# Substitutions in a minibinder against an actinomycete HxlR-type protein

The surface covered by the binder is a helical, largely nonpolar patch of alanine, leucine, isoleucine, valine and methionine side chains, with an arginine and a pair of glutamates at its margins. It belongs to an HTH hxlR-type domain-containing protein from Actinomycetes. All structures and binding effects described here are computed, and none has been measured.

Target sequence: MTTPQRSQPAHRSESQQQTEPIPALTRAFGLLGKRWTGLIIAALARSPAGFAQVRERVPGISDSMLSDRLGELTALDLVNRTVQPGLPTRTLYALTSHGNAFLIPLAALMVWAEEHLPASNSPTSAVPWGGHHANPEETR

Starting minibinder, 68 residues: ELERRLEAAKRSPDARRRLVFYMYEESQRRVGRDVRTRRAIVITVTALDAGDDAAADEALSEFERLLQ

Predicted complex (target, then binder):
Amino acid sequence: MTTPQRSQPAHRSESQQQTEPIPALTRAFGLLGKRWTGLIIAALARSPAGFAQVRERVPGISDSMLSDRLGELTALDLVNRTVQPGLPTRTLYALTSHGNAFLIPLAALMVWAEEHLPASNSPTSAVPWGGHHANPEETR
Amino acid sequence: ELERRLEAAKRSPDARRRLVFYMYEESQRRVGRDVRTRRAIVITVTALDAGDDAAADEALSEFERLLQ
């Protein structure tokens, strides 16, 4: 006997809210892979700062890019935005406790980069390893 | 001692690598995952990148204080 058609989730919704676990590394690189994000967090590590002061601490960033990144960091609760009273009022950005905690991995990345990545780029000649044909022998 | 390493780091990329590695290892060994010492490392490096000697000096002094 065939079962009746049922697919009436109108009253028992939810089927959709299944979210796959997002791997932590994918989430971390989603944050760090955006241009300027690490530099903005490092700039706020010195002290809380207004928009113009953050821009000064991250040379080369455009106003629209800085605004977008600060908004994203605020939405993630890594940065806190407060309004200081005054005429005109001013916005102050500061790292939250979550944003400050990010400085632990950020410091580790900086140390790793200092040790293992060239500081200025003088590309070494690539010396391909190849023991069987055409490839030059590796020399270093 | 750290102050001498910082002065060398202001002029030499090699000395800077050594300073940053030293600060990180000392922080890890003495206080572990301490946010405040890692913050001081981040500030020191970014100040050196910007040529802001005063900020680098201040961050190193704070780092030393945090290791007390």

The binder meets the target mainly through its second and third helices. Each step makes one substitution in the running best, initially the starting design, and is judged against it.

## Step 1: R33G

Binder Arg33 lies in a loop and only grazes target Ile104. With glycine here, the variant underperforms in silico and is set aside. It has no reliably modelled pose, and the marginal original contact does not explain the result.

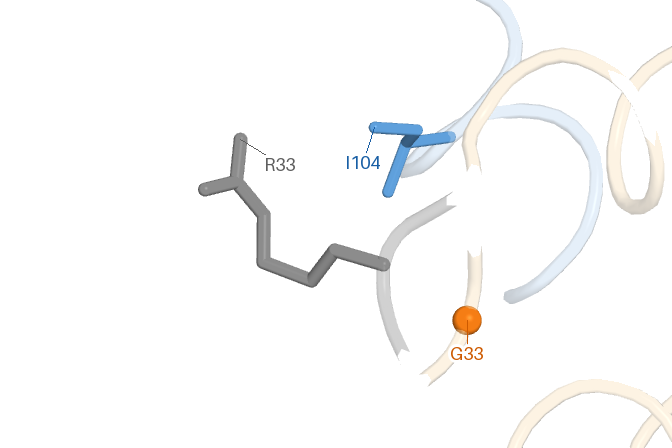
R33G overlaid on the earlier pose near target Ile104, with the old side chain in gray, the new residue in orange and the target in blue. Only one of the repeated predictions is pictured each time, with dashes for its possible hydrogen bonds; the description keeps to bonds found in a majority of the models.

## Step 2: V35P

Val35, early in binder helix 3, rests against target Asn100 and Ile104. Proline is predicted to weaken binding, so valine stays. The new complex is uncertain, but proline may disturb the local backbone or cover Ile104 less well.

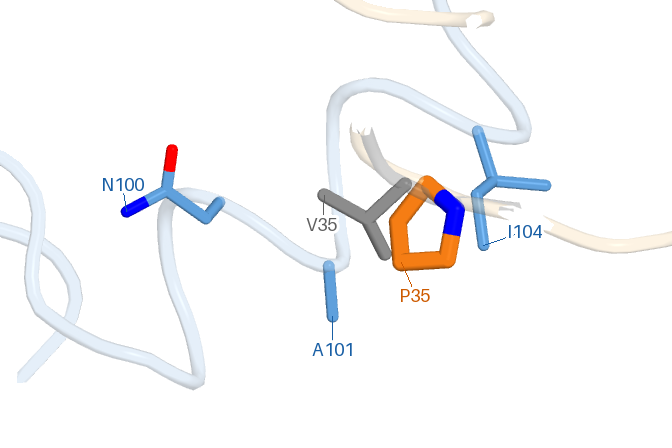
V35P overlaid on the earlier pose, with target Asn100, Ala101 and Ile104.

## Step 3: V42F

Binder Val42 sits in helix 3 among target Ala42, Ala107 and Met110. The calculation disfavors phenylalanine, and it is dropped. No dependable pose emerges; the ring is probably too large for a site where the helices approach closely.

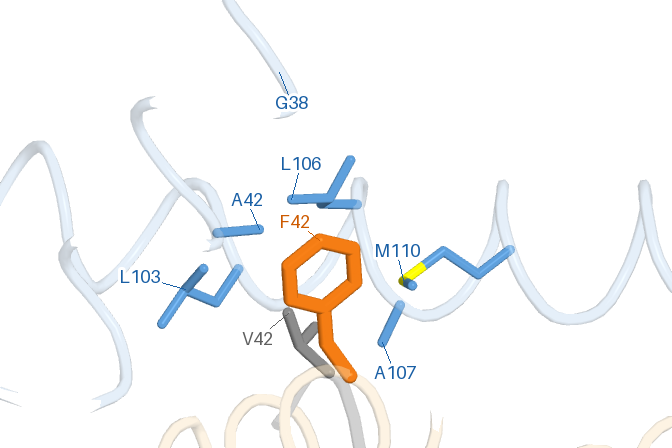
V42F overlaid on the earlier pose, with target Ala42, Leu106, Ala107 and Met110.

## Step 4: R39L

Arg39 of binder helix 3 lies against target Ala45 and Leu103 and hydrogen-bonds to the Ala45 backbone. Computed binding goes down with leucine, leaving the starting design in place. The variant cannot be positioned with confidence, although a leucine side chain could not supply that hydrogen bond in any pose.

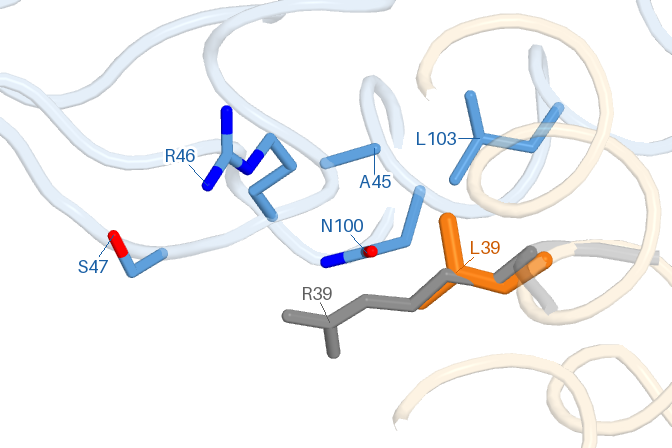
R39L overlaid on the earlier pose, with target Ala45, Arg46, Asn100 and Leu103.

## Step 5: R38A

Binder Arg38, also in helix 3, contacts target Ile104 and Ala107. The alanine variant outperforms the starting design in silico by a wide margin and becomes the running best. Ala38 lies against target Leu103 and Ile104, while binder Ile41 now reaches Ala107. Removing a long, charged side chain from this nonpolar surface probably lets the helix seat more snugly.

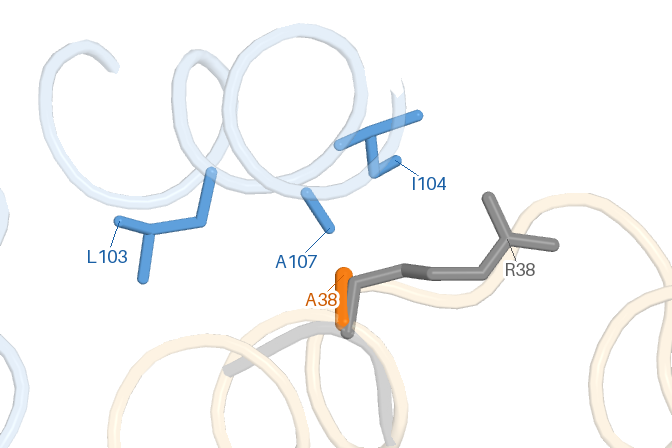
R38A with target Leu103, Ile104 and Ala107.

## Step 6: R16K

In binder helix 2, Arg16 forms a salt bridge with target Glu114. The predicted effect of lysine is negative, and arginine is retained. Lys16 makes the same bridge, so the contacts alone do not explain the difference. Arginine's broader guanidinium group may pair better with the carboxylate.

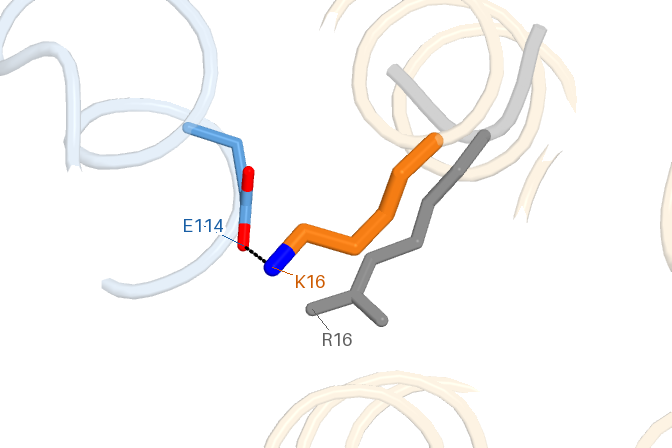
R16K with target Glu114.

## Step 7: R17N

The neighboring binder residue, Arg17, lies along target Glu114 and Glu115. Asparagine is strongly disfavored by the calculation and is not kept. Asn17 touches Glu114 but no longer Glu115, suggesting that this acidic edge suits a long, positively charged side chain.

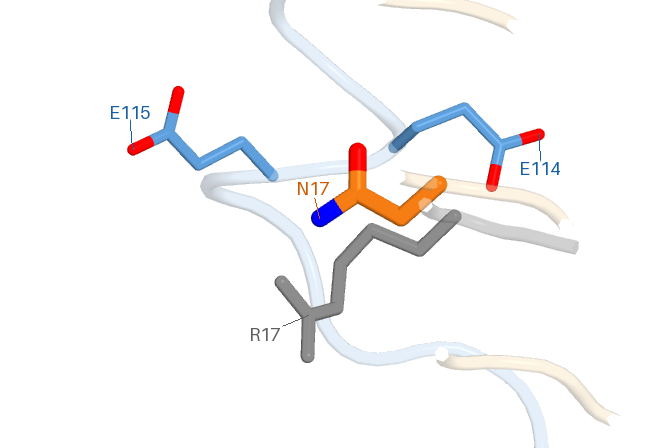
R17N with target Glu114 and Glu115.

## Step 8: R39I

Isoleucine replaces binder Arg39, which contacts target Ala45 and Leu103 and donates a hydrogen bond to the Ala45 backbone. Computed binding falls sharply, and the running best is unchanged. Ile39 keeps only the Leu103 contact, apparently lacking the reach and polar tip needed to engage Ala45.

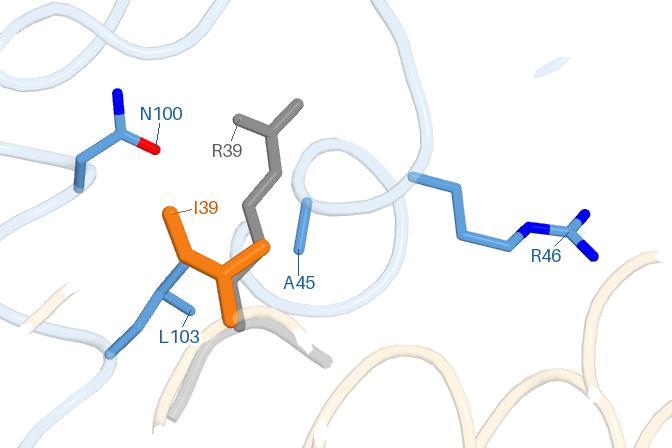
R39I with target Ala45, Arg46, Asn100 and Leu103.

## Step 9: Y24V

Tyr24 of binder helix 2 covers target Ala108 and Val111. Valine is predicted to weaken binding greatly, so tyrosine remains. The resulting pose is too uncertain to assign contacts. Valine's short, β-branched shape may suit this helical site poorly.

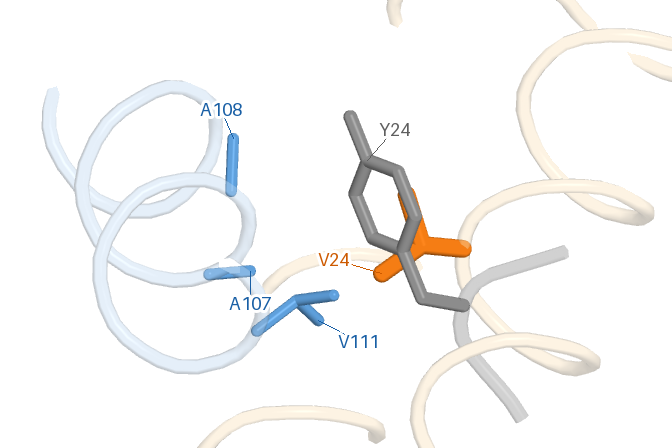
Y24V with target Ala107, Ala108 and Val111.

## Step 10: T46I

Binder Thr46, in helix 3, just brushes target Ala42 and Met110. The isoleucine variant underperforms in silico and is discarded. Ile46 makes fuller contact with both residues, but the salt bridge from binder Arg16 to target Glu114 disappears. The added bulk may shift the binder, improving local packing at a cost elsewhere.

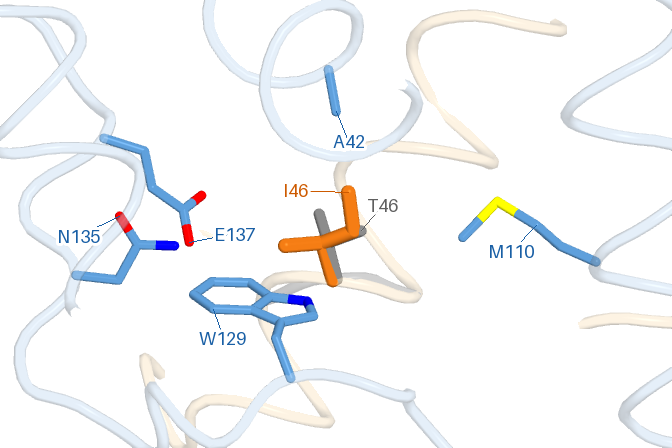
T46I with the earlier binder overlaid on the new pose, near target Ala42 and Met110.

## Step 11: V45I

Val45 in binder helix 3 leans on target Met110. Isoleucine is predicted to strengthen binding and is carried forward, giving R38A+V45I. Ile45 still contacts Met110, while binder Val20 exchanges target Val111 for Glu114. The extra carbon plausibly fills the space beside the methionine more completely.

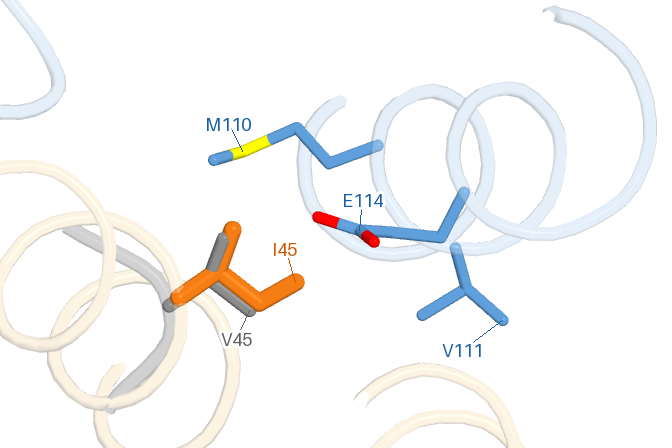
V45I with target Met110, Val111 and Glu114.

## Step 12: R39M

In the current model, binder Arg39 rests on target Ala45 and Leu103 and hydrogen-bonds to Asn100. Methionine has a negative predicted effect and is not adopted. Met39 touches only Leu103. Together with the leucine and isoleucine results, this suggests that nonpolar packing cannot replace arginine's length and hydrogen bonding.

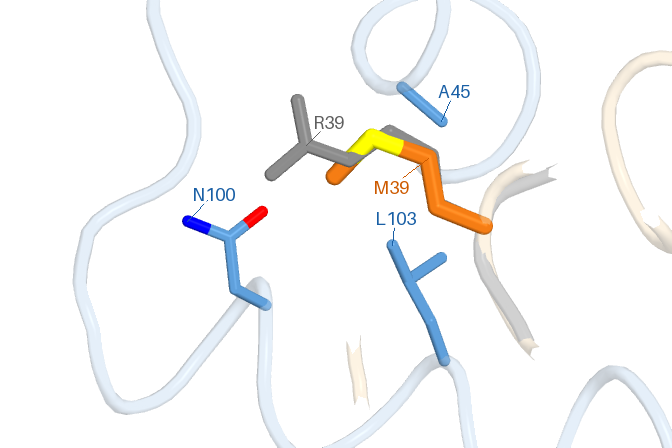
R39M with target Ala45, Asn100 and Leu103.

## Step 13: Y24R

Arginine takes the place of binder Tyr24, whose side chain lies over target Ala108 and Val111. In silico, the variant underperforms by a large margin and is dropped. Its placement on the target is unresolved, but a positive charge may be costly against these nonpolar residues.

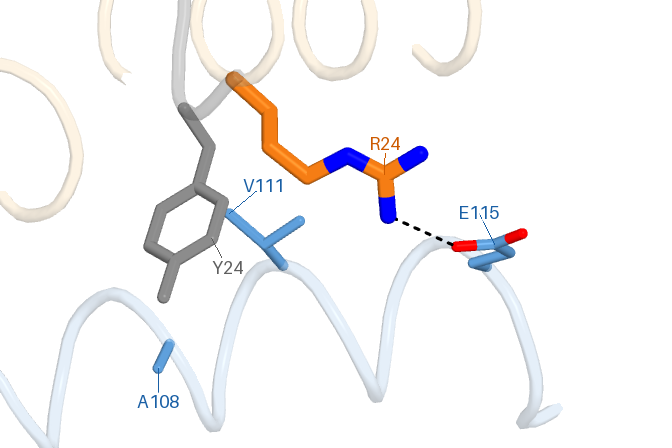
Y24R with target Ala108, Val111 and Glu115.

## Step 14: I45Q

Binder Ile45 sits against target Met110. With glutamine, computed binding goes down steeply, so isoleucine stays. Gln45 contacts Met110 and Glu114 and hydrogen-bonds to the latter, but binder Val20 loses target Glu114 and binder Arg39 no longer rests on target Ala45. The new hydrogen bond apparently cannot repay the lost packing and the placement of an amide beside methionine.

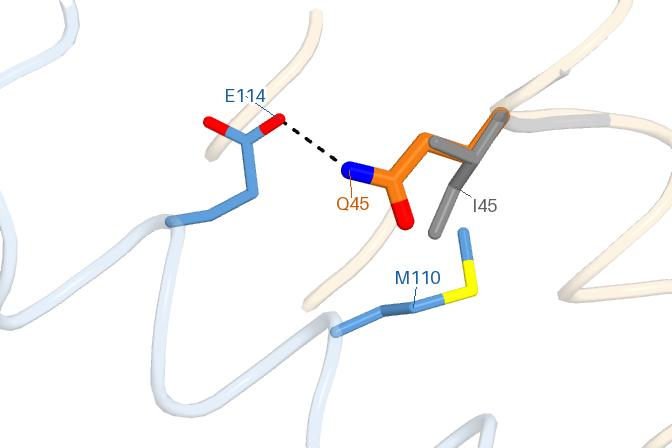
I45Q with the earlier binder overlaid on the new pose, near target Met110 and Glu114.

## Step 15: Y24N

Binder Tyr24, in contact with target Ala108 and Val111, becomes asparagine. Computed binding is essentially unchanged, and the running best keeps tyrosine. Asn24 touches only Val111, while binder Val20 regains target Val111 and binder Ile45 reaches target Glu114. These gains may offset the missing ring. Simple loss of aromatic packing therefore seems insufficient to explain the valine and arginine results.

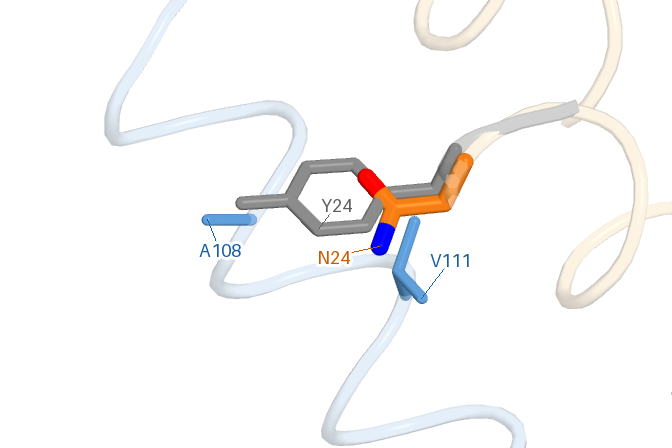
Y24N with target Ala108 and Val111.

## Step 16: R33G

Glycine again replaces binder Arg33, the loop residue that skims target Ile104, now in the R38A+V45I background. The calculation favors this variant, and it becomes the running best. Gly33 also makes only glancing contact with Ile104, so the contacts offer no explanation. The contrast with step 1 suggests that the value of a flexible loop depends on how the adjoining helix sits.

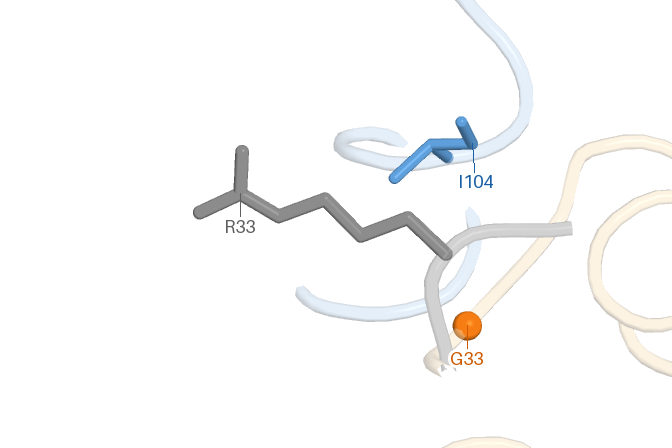
R33G with target Ile104.

## R33G+R38A+V45I

The overall best design carries R33G+R38A+V45I. It far outperforms the starting design in silico, and its interface is predicted with confidence.

Final sequence: ELERRLEAAKRSPDARRRLVFYMYEESQRRVGGDVRTARAIVITITALDAGDDAAADEALSEFERLLQ

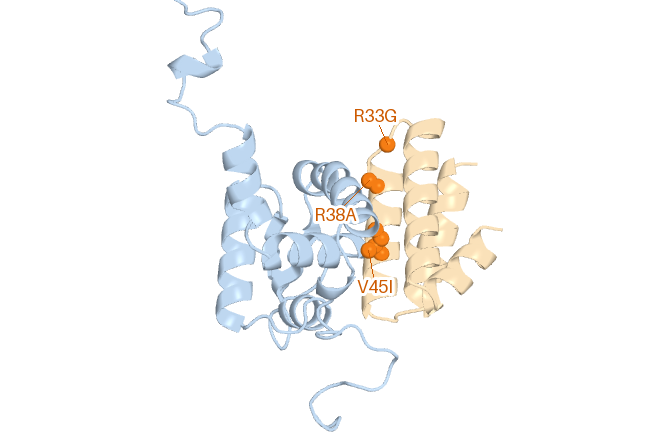
The whole final complex, with the target in pale blue, the binder in pale orange and the R33G+R38A+V45I positions as orange spheres.

## What the target wants from a binder

The predictions favor a closely fitted nonpolar face on binder helix 3, set against the target stretch from Leu103 to Met110. They prefer small alanine to arginine at binder position 38, valine to phenylalanine at 42, and isoleucine to valine or glutamine at 45. Binder Val35, Ile41 and Ile43 complete this face in the model.

Around it, the calculations favor long, positively charged side chains. Binder Arg16 and Arg17 meet the acidic edge formed by target Glu114 and Glu115, and binder Arg39 hydrogen-bonds to the backbone of target Ala45 and Arg46 in the final model. Binder Asp52 pairs with target Arg46, while binder Asp49 lies near the like-charged target Glu114; neither aspartate is varied here.

The predictions argue against proline at binder position 35, extra bulk at 42 or 46, nonpolar replacements at 39 and shorter side chains at 16 or 17. Position 24 accepts tyrosine or asparagine but not valine or arginine. Glycine at 33 is favored with Ala38 and Ile45 present and disfavored in the starting design, so it is best judged together with the helix that follows it.